A lysine gives this site its character: it stands on a helix of the target, beside a glutamate of opposite charge, and the antibody meets it with an aspartate, a glutamine and a tyrosine. The target is an XRE family transcriptional regulator from Bacteria, a family whose members typically bind DNA through a helix-turn-helix fold.

The target sequence: MQRFGEKLHALRTMHNMTLKELANHFGFSAHSYIIALESGQKLPSVEFVVGIARLFDVTTDQLLKDELDLELQLENSREQ

The binder is an antibody Fv, and its starting sequence, heavy chain then light chain, is: VH: EVQLQQSGAELVKPGASVKLSCTASGFSLRFYAIHWVKQRPEQGLEWIGRIPTVLGIAKYDPKFQGKATITADTSSNSAYLQLSSLTSEDTAVYYCSRPYGRISLYYWGQGTLVTVSA VL: DIQMTQSPSSLSASLGGKVTITCKASQDIYNVLAWYQHKPGKGPRLLIHYSSKLLPGIPSRFSGSGSGRDYSFSISNLEPEDIATYYCLQDYDGITFGGGTKLEIK

Predicted structure:
Amino acid sequence: MQRFGEKLHALRTMHNMTLKELANHFGFSAHSYIIALESGQKLPSVEFVVGIARLFDVTTDQLLKDELDLELQLENSREQ
Amino acid sequence: EVQLQQSGAELVKPGASVKLSCTASGFSLRFYAIHWVKQRPEQGLEWIGRIPTVLGIAKYDPKFQGKATITADTSSNSAYLQLSSLTSEDTAVYYCSRPYGRISLYYWGQGTLVTVSA
Amino acid sequence: DIQMTQSPSSLSASLGGKVTITCKASQDIYNVLAWYQHKPGKGPRLLIHYSSKLLPGIPSRFSGSGSGRDYSFSISNLEPEDIATYYCLQDYDGITFGGGTKLEIK
Repeated sequence: MQRFGEKLHALRTMHNMTLKELANHFGFSAHSYIIALESGQKLPSVEFVVGIARLFDVTTDQLLKDELDLELQLENSREQ
Repeated sequence: EVQLQQSGAELVKPGASVKLSCTASGFSLRFYAIHWVKQRPEQGLEWIGRIPTVLGIAKYDPKFQGKATITADTSSNSAYLQLSSLTSEDTAVYYCSRPYGRISLYYWGQGTLVTVSA
Repeated sequence: DIQMTQSPSSLSASLGGKVTITCKASQDIYNVLAWYQHKPGKGPRLLIHYSSKLLPGIPSRFSGSGSGRDYSFSISNLEPEDIATYYCLQDYDGITFGGGTKLEIK
């Protein structure tokens, strides 16, 4: 799950969300945490991964498995 | 390999509109946002807005709401910046830019000079 | 909107010297700040992201620091190729550039 931060950035920006807006969505003690996740300084908790998966309607595997390309998985989901 | 090729310089009259292009090679606009940035002499750089490729709904800095329109065309693999009701304040170089990883403005086009002159 | 106040607007310094440029944000931006180099006729070049992280291939004589609202950028051992305009950029809430600093080497 080394690509989690880059996938989070991609999902957030695809949905036209700033870092501030995403942090506000998850509660406001979360600002430093979410920024550390996007920058790659920290790895996410299981609860946060589930929260992101629900928010952006993606699977936890799409977020956590570095071999899965987020863009290809989102395109396949849209075709359904 | 990633390249952003911008259209040529424009000389336009006040009150007119202009449409600038930014053509991508080495990647598809279906998967990446394109940002637009204005550079005026003496005023520096200003972010105009971006178009996210998946959602297709552009977002703008409030200063450019109503002035700028950002679109994209997947068939030509190009993004566009349209500037309306041109004034001398719109005389600038305009850049397009693409993200890389966690960085919003990483790859840059060469810039397009727009000159608004009576 | 987050405003970025960059200073100074221009600098003149000697080869081999050191310069420091500052940016102050109107609110906390949690280190989501980048530094760009811009030379005429080219697109800007990213030097530093997340306040202090050098991009691969950027010489170590470039450095950044700061937190909260207050950020600094320094160039040591100035070289002629460093003649450029430098900008900070915040990417925490929207995207806002600082006003820029023109660097000249005398």

The heavy chain is HC and the light chain LC; residues without a prefix belong to the target, and antibody numbering runs sequentially along each chain. The lysine is K20, its acidic neighbour E21. LC Y92 and LC D93 hold the K20 region, while LC Y30 and LC V32 cover the nonpolar face around I35. HC R102 reaches E6, E38 and S39, and the second heavy-chain loop lies over M14 and N16. HC R30 and HC F31 face the acidic residues E75 and E71. Structures and outcomes alike are computed, the binding labels resting on scores of predicted complexes, and nothing here has been measured. Each step makes one or two replacements in the parent sequence, meaning the best design so far.

The first step is LC Y92V, and predicted binding with this replacement worsens greatly. In the parent sequence, LC Y92 packs against L19, K20, H31 and I35, hydrogen-bonds to H31, and pairs backbone to backbone with L19 and K20. The valine complex cannot be placed reliably. Valine has neither the aromatic ring nor the hydroxyl, which probably accounts for much of the loss. LC Y92 stays.

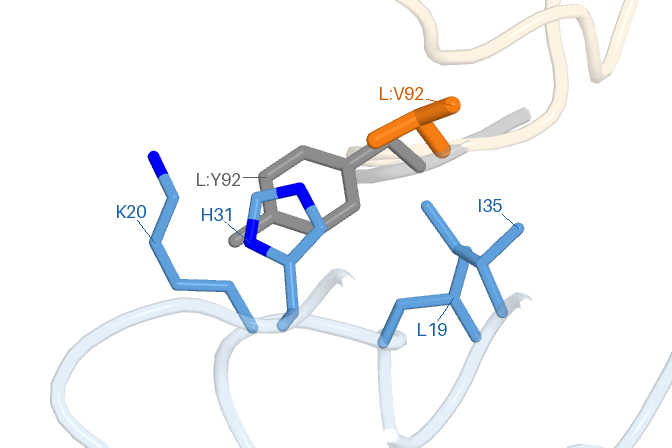
LC Y92V with target residues L19, K20, H31 and I35; the old side chain is gray, the new one orange and the target blue. Each close-up shows one of several predicted models, with close polar atoms joined by dashes; some don't hold up in repeat predictions, and the text doesn't count them.

Next comes LC K53T, a replacement predicted to be neutral for binding. LC K53 only grazes S39 and Q41, and the threonine makes no lasting contact with the target. The lysine's charge probably has no partner here worth keeping. The parent sequence is unchanged.

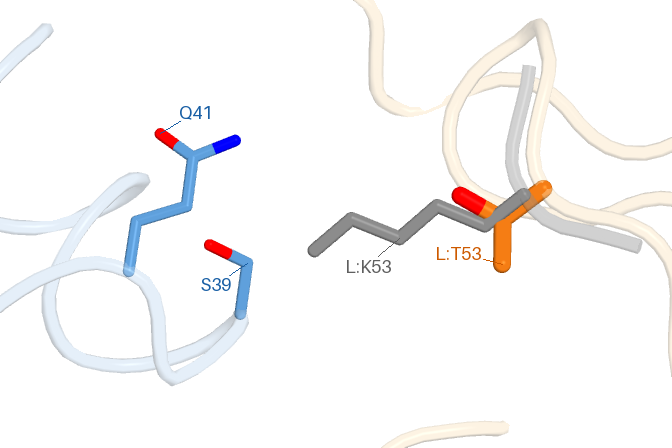
LC K53T beside target residues S39 and Q41.

The following step is LC Y50K, and what it does to predicted binding is weaken it severely. LC Y50 lies against S39 on the target helix. With lysine, the model finds no dependable arrangement of the complex. A flexible, charged chain is likely a poor substitute for an aromatic ring at this spot. The tyrosine is retained.

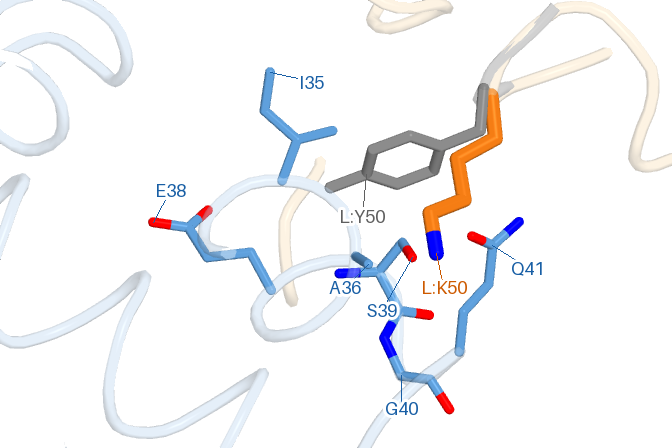
LC Y50K, laid onto the earlier design's pose, near target residues I35, A36, E38, S39, G40 and Q41.

Binding is then evaluated for HC Y32W, which hurts it in the prediction. HC Y32 has only a light contact with E71, and the tryptophan version yields no trustworthy pose. So slight a contact does not explain the loss; the greater bulk of tryptophan may be poorly accommodated. The parent sequence keeps HC Y32.

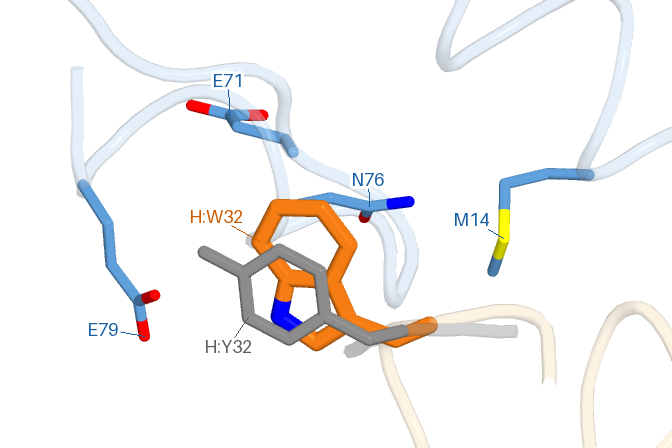
HC Y32W with target residues M14, E71, N76 and E79.

Two replacements arrive together in the next step, HC R30V and LC G94H. With both in place, the binder appears in the model to match the parent sequence. HC R30 had packed against E75 and formed a salt bridge with it; HC V30 packs against R78 instead. LC G94 had just brushed T18, whereas LC H94 packs against it, and HC K59 gains a hydrogen bond to the backbone of N16. A lost charge pair may be offset by the new contacts, but the two effects cannot be separated. Neither replacement is carried forward.

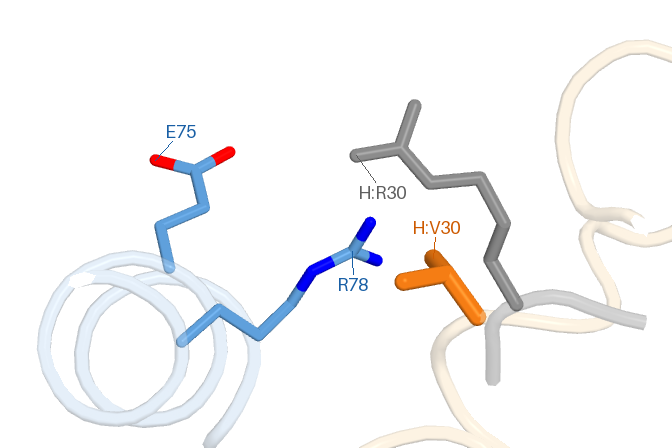
HC R30V with target residues E75 and R78.

In the event of HC S104Y, predicted affinity for the target decreases. HC S104 sits at the edge of H9, touching it only lightly. The tyrosine version has no well-defined pose, so its own contacts cannot be read. A small residue may simply suit this position better than a large aromatic one. The serine remains.

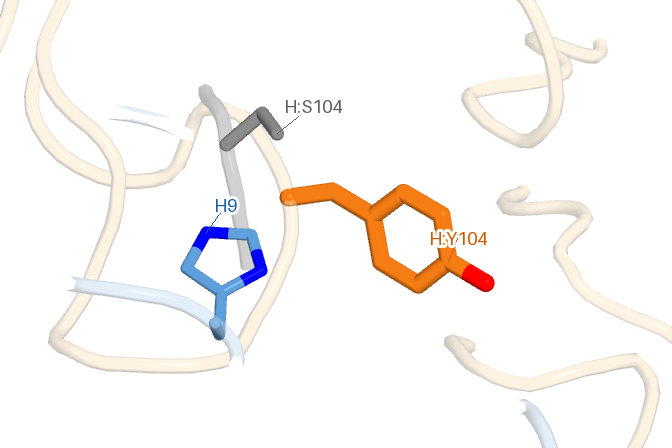
HC S104Y, laid onto the earlier design's pose, beside target residue H9.

With LC Y30Q, predicted binding worsens greatly. LC Y30 packs against H31 and I35, an imidazole ring and a nonpolar side chain. Glutamine leaves the complex without a reliable placement. It is polar and has no ring, so it probably cannot replace the tyrosine's packing against these two residues. LC Y30 stays in the parent sequence.

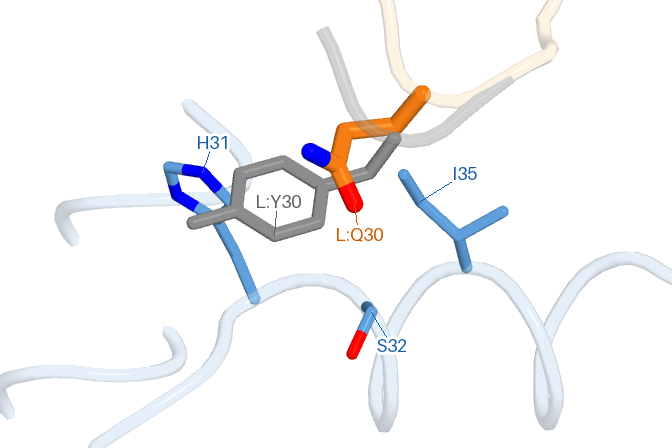
LC Y30Q with target residues H31, S32 and I35.

HC I57N is predicted to be neutral for binding. The key contact at HC 57 is a hydrogen bond from its backbone to N16, and it is present with either side chain. HC R102 no longer packs against E38, yet the overall prediction hardly moves. Since the backbone makes the bond, the identity of the side chain probably matters little. The isoleucine is kept.

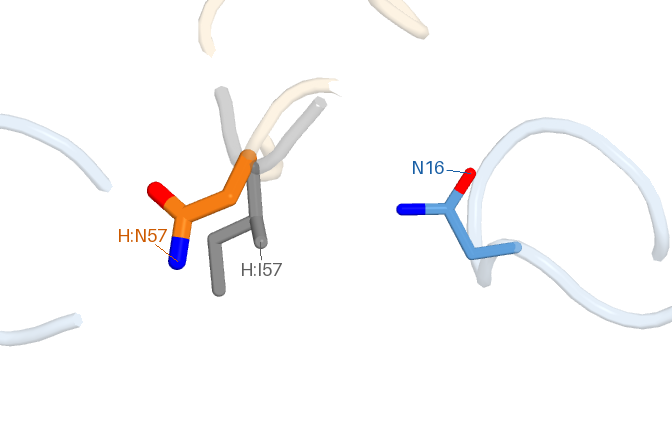
HC I57N beside target residue N16.

What LC G94L does to predicted binding is strengthen it. LC G94 had barely met T18; LC L94 packs against it, and HC K59 gains a hydrogen bond to the backbone of N16. Leucine's larger nonpolar surface probably helps. The new HC K59 bond cannot be the whole explanation, because it also appeared with the earlier HC R30V and LC G94H pair, which brought no gain. LC L94 enters the parent sequence.

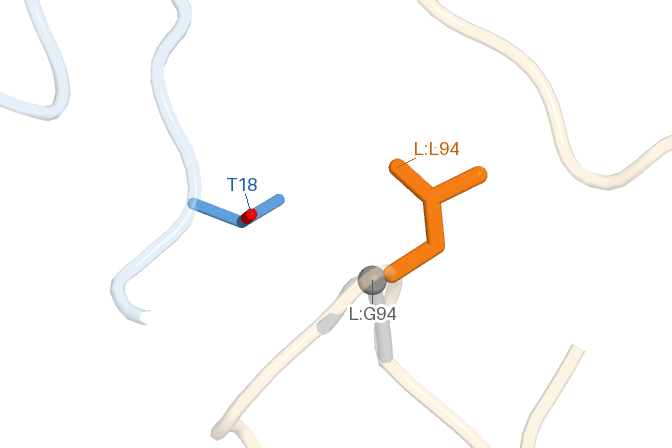
LC G94L beside target residue T18.

Binding is next evaluated for LC Y30F, which neither helps nor hurts it in the prediction. Phenylalanine packs against H31 and I35 just as tyrosine did. The two side chains differ only by a hydroxyl, so the aromatic ring appears to be what this position needs, in keeping with the poor showing of glutamine. LC Y30 is retained.

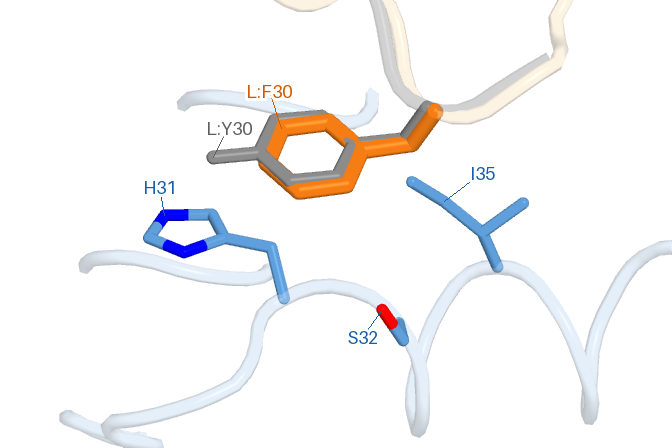
LC Y30F with target residues H31, S32 and I35.

With HC G101Y in place, the binder appears in the model to underperform the parent sequence. HC G101 had made light contact with E6 and H9. HC Y101 packs against E6 and its backbone hydrogen-bonds to H9, while HC F31 gains packing on L72. HC R102, however, gives up its packing on G5 and E38 and its hydrogen bond to the backbone of E38, gaining only packing on H9. The bulky ring probably costs more by disturbing HC R102 than it earns. The glycine stays.

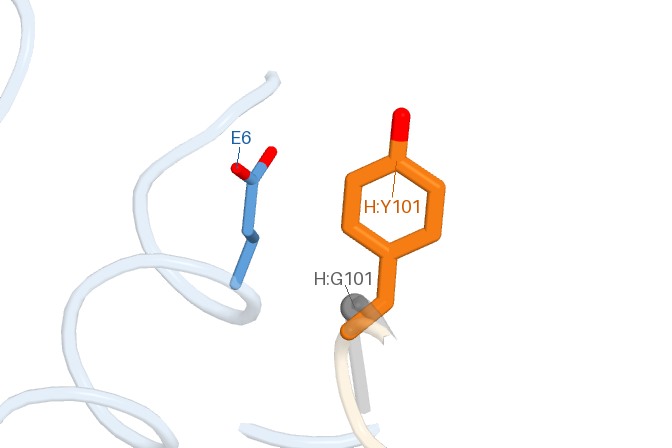
HC G101Y beside target residue E6.

HC F31E and HC G101A are made together, and predicted affinity for the target increases. HC F31 had packed against E71 and E75; HC E31 lightly touches M14 and Q73. HC A101 forms a backbone hydrogen bond to H9. Against these changes, HC R102 loses its packing on E38 and LC D93 its salt bridge with K20. The contacts do not settle why the pair gains, nor which member matters more. Both replacements join LC L94 in the parent sequence.

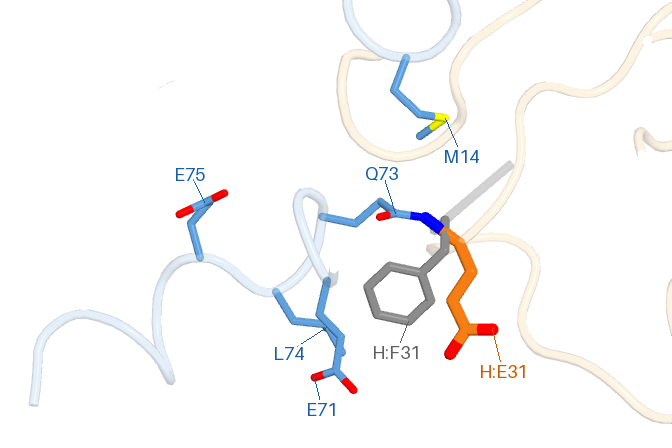
HC F31E with target residues M14, E71, Q73, L74 and E75.

With HC K59Y, predicted binding worsens greatly. HC K59 packs against N16, hydrogen-bonds to its backbone, and forms a salt bridge with E21. The tyrosine complex has no dependable pose. Tyrosine carries no positive charge to pair with E21, a likely reason for the loss. The lysine is kept.

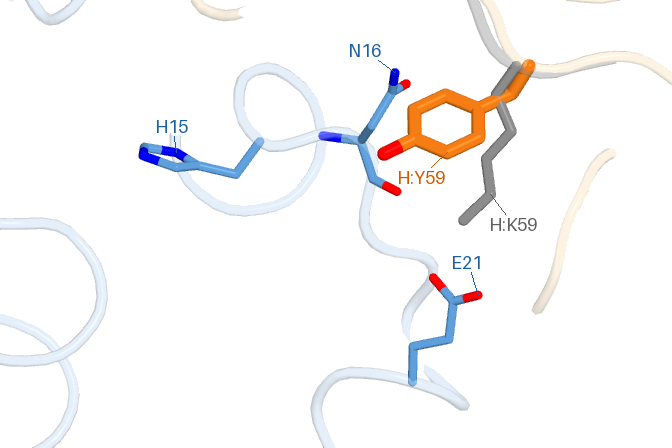
HC K59Y, laid onto the earlier design's pose, with target residues H15, N16 and E21.

HC R50T is predicted to be favorable for binding. HC R50 had hydrogen-bonded to N16, while HC T50 only skims it, and LC L94 no longer packs against T18. Judged by contacts alone this looks like a loss, so they do not explain the gain; a smaller, uncharged side chain may be easier to accommodate here. HC T50 is carried forward.

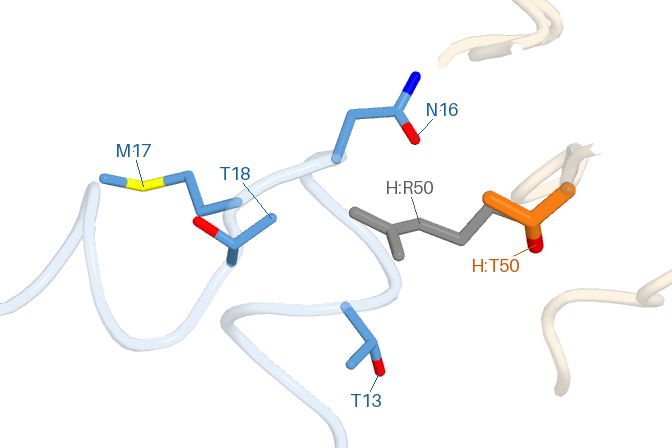
HC R50T with target residues T13, N16, M17 and T18.

HC R30T and LC Y30F come as a pair, and what they do to predicted binding is leave it about as it was. HC R30, which now packs against L74, gives way to a threonine that only just reaches M14. LC F30 again packs against H31 and I35. The preserved aromatic ring fits the earlier result for LC Y30F, and the arginine's packing on L74 is probably not essential. Neither replacement is adopted.

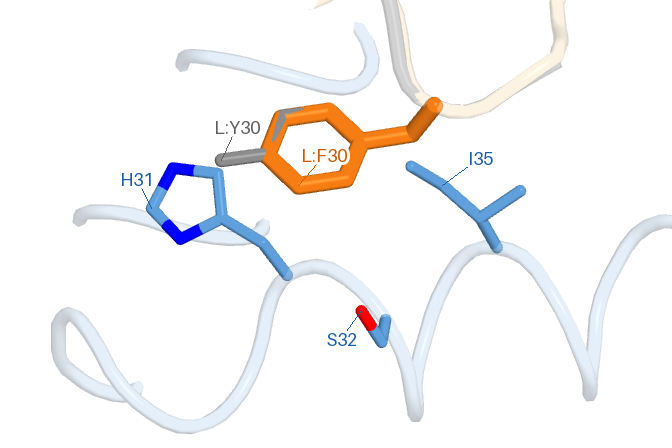
LC Y30F, from the step that also carries HC R30T, with target residues H31, S32 and I35.

Binding is evaluated for HC R102N, which hurts it badly in the prediction. HC R102 packs against H9 and S39 and hydrogen-bonds to the backbone of E38. The asparagine complex cannot be placed with confidence. Asparagine is shorter and uncharged, so it probably cannot span the same contacts. HC R102 stays.

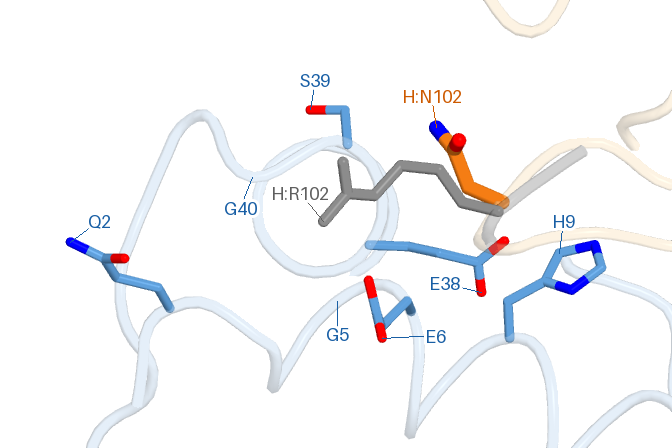
HC R102N, laid onto the earlier design's pose, with target residues Q2, G5, E6, H9, E38, S39 and G40.

The overall best is the parent sequence as it now stands, with LC G94L, HC F31E, HC G101A and HC R50T. It is predicted to bind far better than the starting design, and its modelled interface is confident.

The final sequence, heavy chain then light chain: VH: EVQLQQSGAELVKPGASVKLSCTASGFSLREYAIHWVKQRPEQGLEWIGTIPTVLGIAKYDPKFQGKATITADTSSNSAYLQLSSLTSEDTAVYYCSRPYARISLYYWGQGTLVTVSA VL: DIQMTQSPSSLSASLGGKVTITCKASQDIYNVLAWYQHKPGKGPRLLIHYSSKLLPGIPSRFSGSGSGRDYSFSISNLEPEDIATYYCLQDYDLITFGGGTKLEIK

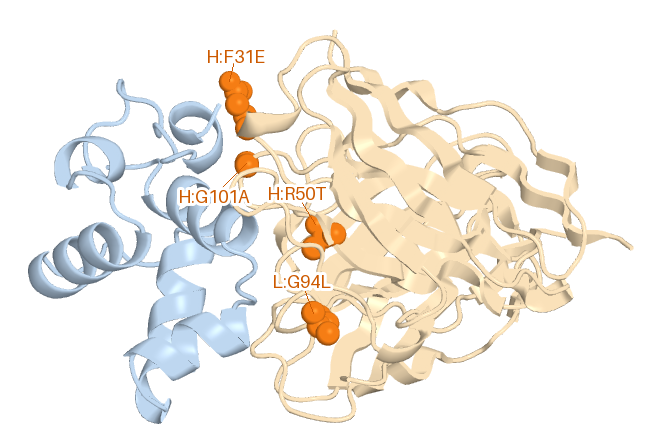
The whole final complex, target pale blue and binder pale orange, with the side chains that differ from the start as orange spheres.

For this target, the predictions favor an aromatic anchor on the light chain. LC 30 needs a ring against H31 and I35, and tyrosine and phenylalanine serve equally well. LC Y92 and LC Y50 are best left as tyrosine, though only valine was tried at the first and only lysine at the second. On the heavy chain, HC K59 answers E21 with positive charge and holds N16, while HC R102 reaches across H9, E38 and S39; each lost heavily in its one replacement.

Elsewhere the predictions favor modest side chains. Leucine at LC 94 and threonine at HC 50 each help alone, although the leucine's packing on T18 is not seen once the threonine is present. Glutamate at HC 31 and alanine at HC 101 help as a pair, their shares unknown. Tyrosine is best avoided at HC 101 and HC 104, near H9, as is tryptophan at HC 32. LC 53 and HC 57 tolerate the changes tried. HC 30 seems tolerant too, but its replacements were tested only alongside others.